Engineer: The target is small ribosomal subunit protein bS20 from Planctomycetota: MAHSLSANKRIRQNAKRRLRNRLQKKNVKLHIRKVEELLVKKDATAAATAIRDAQRTLDRMGVKKALHPNTVARRKSRMARRLNAVMKAASAG

The starting binder is a nanobody, numbered sequentially along its chain: EVQLVESGGGVVQPGGSLRLSCVASRILSRNILMAWYRQTPGNQRDWLATILDKGFTFYADSVKGRFTVSRDNAKNTVYLQMNSLRPEDTALYYCRDGNAKYWGQGTLVTVSS

A model of the two together, with the target as the first chain:
């Protein structure tokens, strides 16, 4: 069905915006995956460094509104809990 | 390995505050991960807080909002500011770096009325 020229522009702009947001979210997921890999290895120092990088990326995306503030807060909290678990397990050694 | 000495423990009433100190044997680099733990008799040590630098800190849920970790590299010291203390915070408190193999003697905190 035919759209007005203004409606066609809005459709194209929305598709571009959605692709950009998807790529930015993939970048965050890659940072979080690195964190998870290091946490599995129990390498607390490397994991903390990777978490710092992931949190900085999440904060920038929250400022740019590429991610919802609740999503940013939830992901930061999850990484903190996982580091807590690794550090707690190391306390026995 | 950095040798760490905890201090600042004592007896305090519920609702009170204490600041614990952790003094290092050598200059702390800002990339050395430092953490606080506590232990009650017969239990494992519980992780409380971690600091890499002043913009990068983590807290266990049980102490979040009440405890603050900080560091002063000029003094080779990491601090744990403990506010709104509760009887269940009574424990032996330890600090360590992320690579430490040994525990220090700790500093005792007693919260009782």
């Amino acid at each position: 069905m035919a759209h007005s020229l203004s409606a066609n522009k809005r459709i194209r702009q929305n598709a571009k915006r959605r692709l950009r947001n998807r790529l930015q979210k993939k970048n965050v997921k890659l940072h979080i995956r690195k964190v998870e890999e290091l946490l599995v290895k129990k390498d607390a120092t490397a994991a903390a460094t990777a978490i710092r990088d992931a949190q900085r990326t999440l904060d920038r995306m929250g400022v740019k509104k590429a991610l919802h503030p609740n999503t940013v807060a939830r992901r930061k909290s999850r990484m903190a809990r996982r580091l807590n678990a690794v550090m707690k397990a190391a306390s026995a050694g | 390995e950095v040798q760490l000495v905890e201090s600042g423990g004592g007896v305090v009433q519920p609702g009170g505050s204490l600041r614990l100190s952790c003094v290092a044997s050598r200059i702390l680099s800002r990339n050395i991960l430092m953490a606080w733990y506590r232990q009650t008799p017969g239990n494992q040590r519980d992780w409380l807080a971690t600091i890499l630098d002043k913009g990068f800190t983590f807290y266990a849920d049980s102490v979040k909002g009440r405890f603050t970790v900080s560091r002063d590299n000029a003094k080779n010291t990491v601090y744990l500011q403990m506010n709104s203390l509760r009887p269940e915070d009574t424990a032996l408190y330890y600090c360590r770096d992320g690579n430490a193999k040994y525990w220090g003697q700790g500093t005792l905190v007693t919260v009782s009325s």

How does it sit on the target?

Analyst: It has no reliable placement, so there are no contacts to describe. Every structure and binding effect we discuss is computed, and none is measured.

Engineer: What does Phe56→Val, in the binder's CDR2, do to binding?

Analyst: It is predicted to weaken binding. A small branched side chain replaces an aromatic ring, but neither design docks convincingly, so contacts cannot explain the drop.

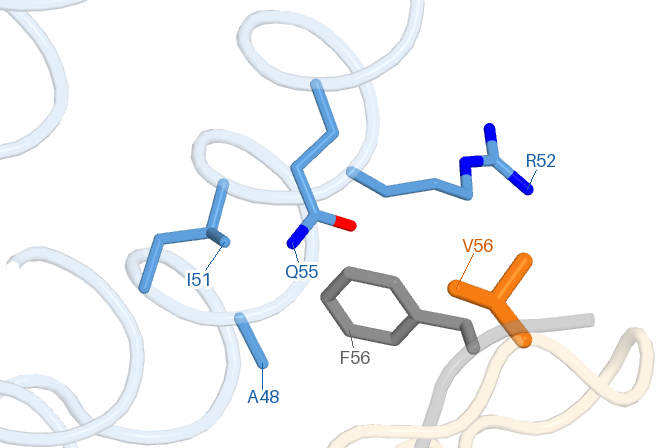
Phe56→Val with target Ala48, Ile51, Arg52 and Gln55, showing the old side chain in gray, the new in orange and target residues in blue. The close-ups each come from a single predicted structure, whose polar contacts are dashed; a bond that most other predictions lack is treated as absent in the text.

Engineer: If Phe56→Ala were built, would it beat the starting design?

Analyst: Probably not; it is expected to fall short. Only a methyl group remains, and the placement is still uncertain.

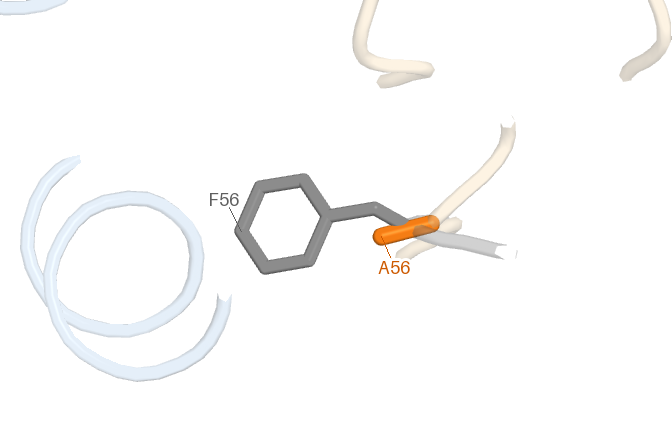
Phe56→Ala, with the old binder laid onto the new pose and no target residue close enough to draw.

Engineer: Would you expect Leu33→His/Phe58→Leu to destabilise the complex?

Analyst: Yes, it is likely destabilised. CDR1 gains a polar ring and CDR2 loses an aromatic one. With both changed and no dependable pose, I cannot blame either.

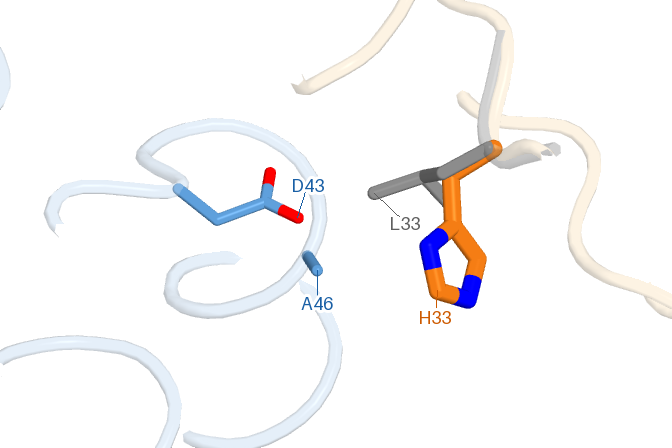
Leu33→His with target Asp43 and Ala46, the old binder laid onto the new pose.

Engineer: Rate Phe56→Ile: helps, hurts, or neutral?

Analyst: It hurts predicted binding. Isoleucine keeps more hydrophobic bulk than valine or alanine, yet this variant also finds no settled position.

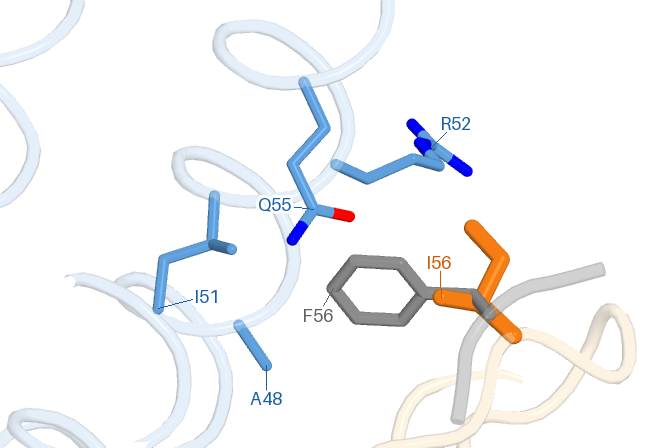
Phe56→Ile with target Ala48, Ile51, Arg52 and Gln55.

Engineer: What does Leu33→Ser do?

Analyst: It weakens modelled binding. A small hydroxyl-bearing side chain replaces a hydrophobic one, again without trustworthy contacts to compare. The starting design remains the incumbent.

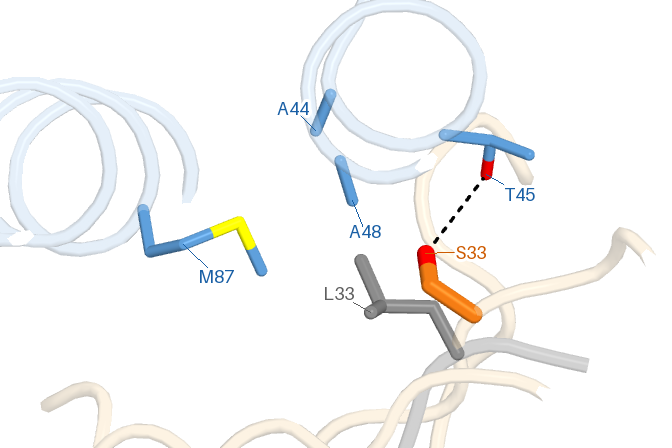
Leu33→Ser with target Ala44, Thr45, Ala48 and Met87.

Engineer: Would Ala100→Gly, in CDR3, beat the incumbent?

Analyst: Most likely, yes, by a large predicted margin, and it becomes the incumbent. The binder now has a defined pose on the target's helices. Gly100 itself makes no lasting contact, so the effect seems indirect. Glycine allows backbone angles that alanine disfavors, which may let the loop take a suitable shape.

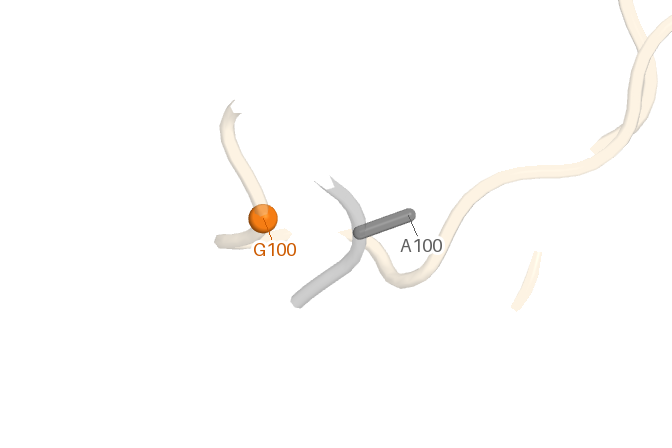
Ala100→Gly, with no target residue close enough to draw.

Engineer: From there, would you expect Leu33→Tyr to destabilise the complex?

Analyst: Yes, severely, in the prediction. The binder's Leu33 rests against target Ala44, Thr45, Ala48 and Met87, with a backbone hydrogen bond to Thr45. With tyrosine, the pose becomes uncertain. Its long, rigid ring may not fit this largely nonpolar patch.

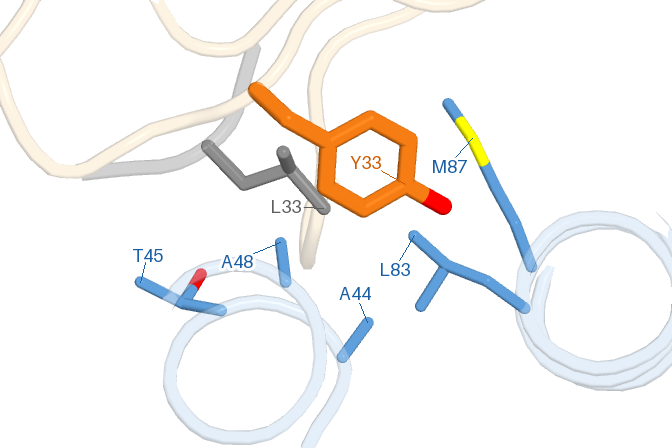
Leu33→Tyr with target Ala44, Thr45, Ala48, Leu83 and Met87.

Engineer: How would you rate Leu33→Ala?

Analyst: It hurts predicted binding badly, and the defined pose is lost here too. Alanine could still make a backbone hydrogen bond, but is probably too short to fill the space leucine occupies.

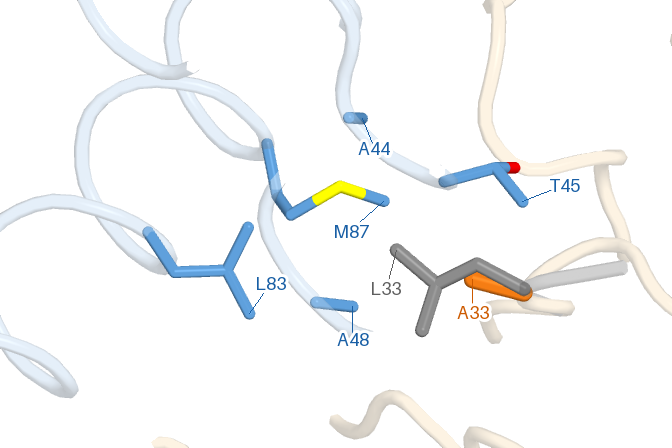
Leu33→Ala laid onto the earlier pose, with target Ala44, Thr45, Ala48, Leu83 and Met87.

Engineer: What does Leu52→Asp, in CDR2, do to binding?

Analyst: It is predicted to weaken it greatly. The binder's Leu52 lies against target Ala48 and Arg52. Aspartate forms a salt bridge with that arginine, but the neighboring binder Asp53 loses its own. The binder's Phe56 also leaves target Ala48 and Ile51, while its Phe58 picks up Ile51. The replacement seems merely to relocate a salt bridge at the expense of hydrophobic packing.

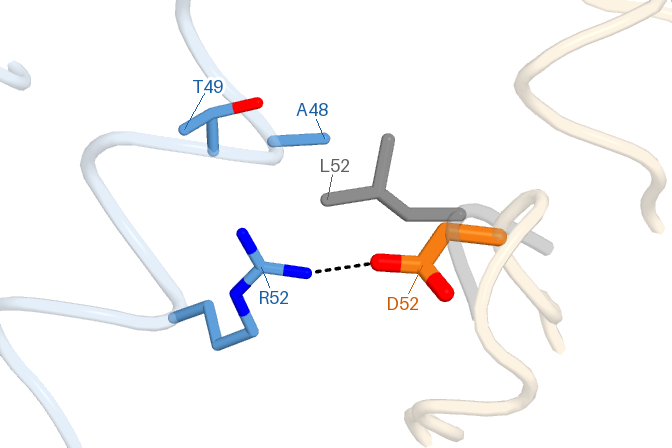
Leu52→Asp with target Ala48, Thr49 and Arg52.

Engineer: Would an Ile32→Thr variant outdo the incumbent?

Analyst: Probably not; they are expected to be about even. Either side chain at this CDR1 position only grazes target Thr45, which may be why added polarity matters so little. Ile32 stays.

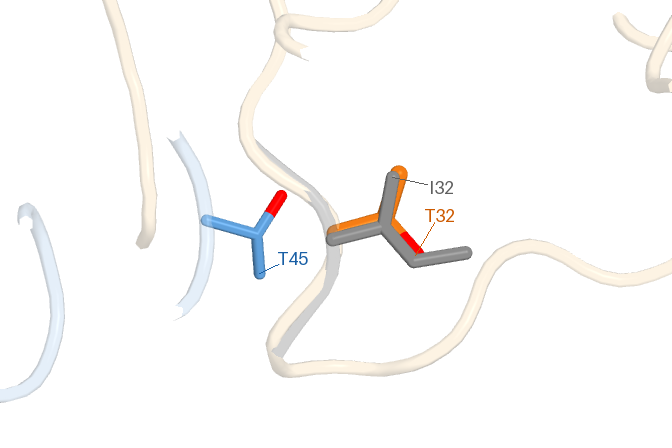
Ile32→Thr with target Thr45.

Engineer: Would Asp53→Tyr destabilise the complex?

Analyst: Yes, it is likely much less stable. The binder's Asp53 pairs with target Arg52, whereas uncharged tyrosine finds no consistent partner. The pose shifts: binder Leu33 loses its packing on Ala44 and Thr45, and binder Arg45 loses its backbone hydrogen bond to target Ser91. Phe58 gains contact with target Ile51, apparently too little to compensate. I infer that the salt bridge helps position the whole binder.

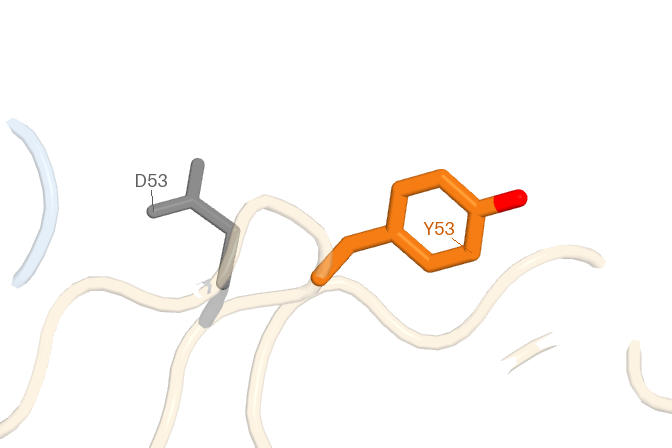
Asp53→Tyr, with the old binder laid onto the new pose and no target residue close enough to draw.

Engineer: Does Leu52→Met/Phe58→Leu help, hurt, or neither?

Analyst: It hurts computed binding. Met52 only brushes target Thr45, Ala48, Thr49 and Arg52, where leucine made firm contact with Ala48 and Arg52. Phe58 covers target Ala80 and Leu83, but Leu58 keeps only Ala80.

The pose moves too. In the binder's framework, Tyr37 switches its hydrogen bond from the backbone of target Met87 to that of Asn84, and its packing from Ser91 to Lys88. Binder Gln44 gains a hydrogen bond to Lys88, while Arg45 loses its bond to Ser91. Looser packing may explain the decline, though neither replacement is isolated.

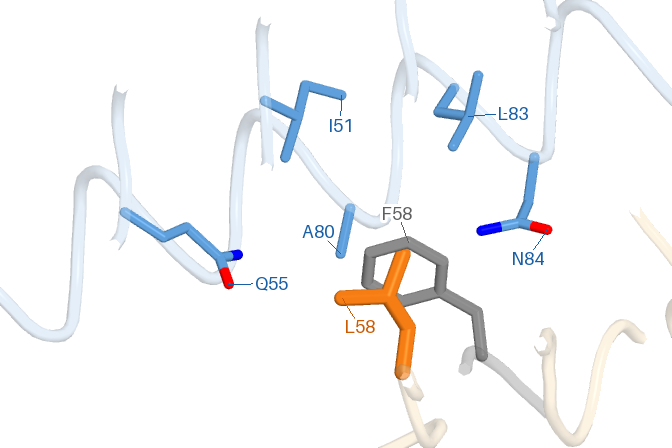
Phe58→Leu with target Ile51, Gln55, Ala80, Leu83 and Asn84.

Engineer: What does Asn31→Asp, in CDR1, do?

Analyst: It strengthens predicted binding and becomes the incumbent, keeping Gly100. Asparagine only skims target Thr45, Thr49 and Arg52. Aspartate, nearly the same shape but negatively charged, forms a salt bridge with Arg52. Unlike at binder position 52, the charge seems to arrive without sacrificing existing contacts.

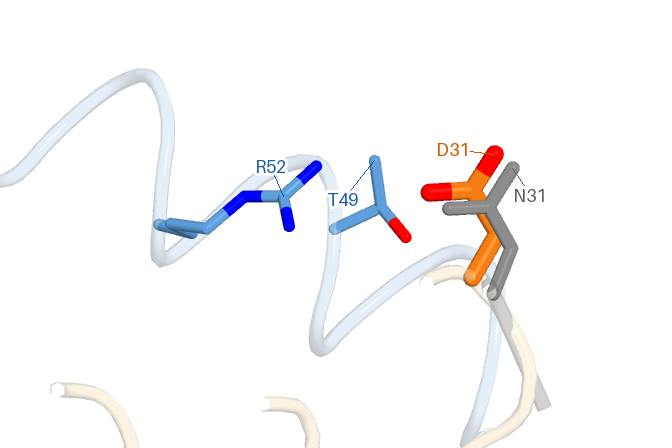
Asn31→Asp with target Thr49 and Arg52.

Engineer: If Leu33→Phe were built on that design, would it bind better?

Analyst: Probably not; it is predicted to fall far short. Leucine's contacts with target Ala44, Thr45, Ala48 and Met87 give way to an unresolved pose. Phenylalanine lacks tyrosine's hydroxyl and still does poorly, suggesting that hydrophobicity is insufficient without the right shape.

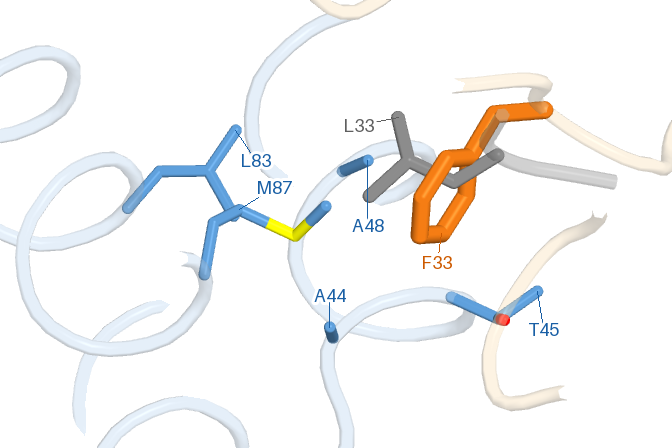
Leu33→Phe with target Ala44, Thr45, Ala48, Leu83 and Met87.

Engineer: Would you expect Leu33→Asp to destabilise the complex?

Analyst: Yes, the expected loss is large, and again no reliable pose remains. Aspartate branches like leucine, but burying its charge against those alanines and methionine is probably costly. Together, the variants here suggest a need for both leucine's shape and its nonpolar surface.

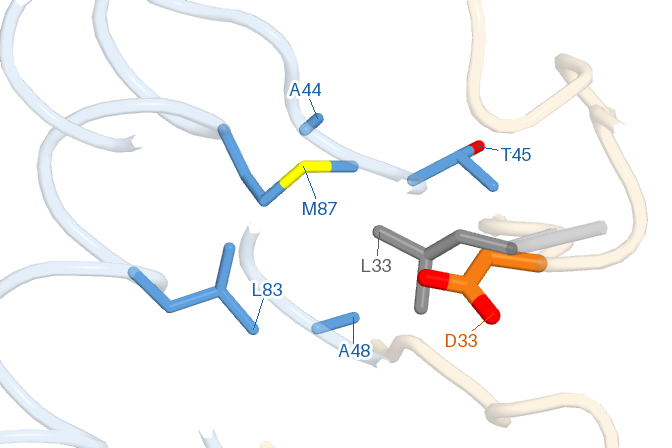
Leu33→Asp laid onto the earlier pose, with target Ala44, Thr45, Ala48, Leu83 and Met87.

Engineer: Rate Gly55→Ser/Phe56→Ile, both in CDR2.

Analyst: The pair helps predicted binding and is carried forward. Gly55 has no persistent contact, while Ser55 lightly touches target Arg52 and Gln55. Ile56 keeps phenylalanine's packing on Ile51 and Arg52 but gives up Ala48 and Leu83, and binder Leu52 loses contact with Arg52. These contacts do not readily explain the gain. Phe56→Ile alone does worse in the starting design, but that background has no settled pose, so neither replacement can take sole credit.

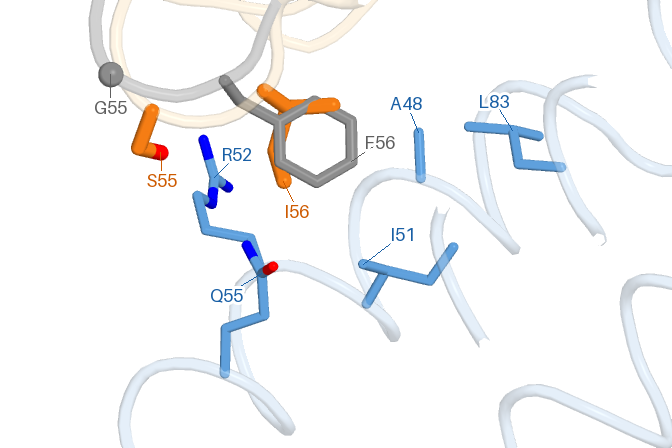
Gly55→Ser/Phe56→Ile with target Ala48, Ile51, Arg52, Gln55 and Leu83.

Engineer: Which design is best overall?

Analyst: The one carrying Asn31→Asp/Gly55→Ser/Phe56→Ile/Ala100→Gly. It has a confidently modelled interface and is predicted to bind far better than the start.

Its sequence is: EVQLVESGGGVVQPGGSLRLSCVASRILSRDILMAWYRQTPGNQRDWLATILDKSITFYADSVKGRFTVSRDNAKNTVYLQMNSLRPEDTALYYCRDGNGKYWGQGTLVTVSS

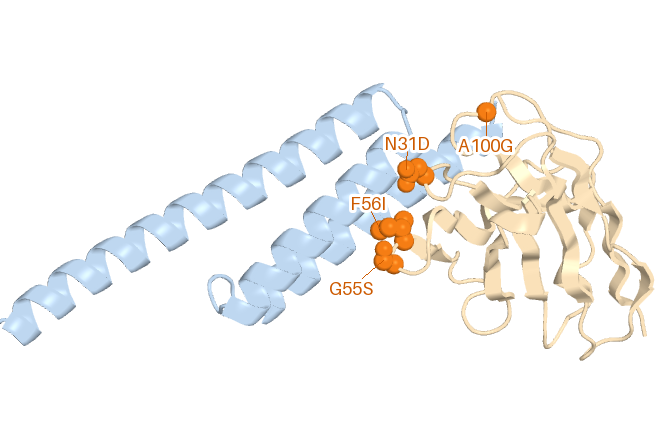
The final complex, with the target pale blue, the binder pale orange and side chains that differ from the start as orange spheres.

Engineer: What does this target want from a binder?

Analyst: The predictions favor nonpolar packing on its helices, with acidic partners for its Arg52, supplied by binder Asp31 and Asp53. Binder Leu33 fits against target Ala44, Thr45, Ala48, Leu83 and Met87. In CDR2, Leu52 meets Ala48, Ile56 meets Ile51 and Arg52 with Ser55 alongside, and aromatic Phe58 covers Ala80 and Leu83.

In CDR3, glycine is favored over alanine at 100. Nearby, binder Asn99 hydrogen-bonds to target Asp43 and the backbone of Ala44 and Thr45, and binder Arg96 to the backbone of Ala90. The framework contributes too: Trp47 lies against target Asn84, Met87 and Lys88, while Tyr37, Arg45 and Trp103 gather around Ser91. No variant tests these particular contact residues.

Binder position 32 tolerates threonine. The predictions argue against aromatic, small or charged side chains at 33, aspartate at 52, tyrosine in place of the acid at 53, and Met52 combined with Leu58. They favor adding charge where it finds a partner without displacing hydrophobic packing.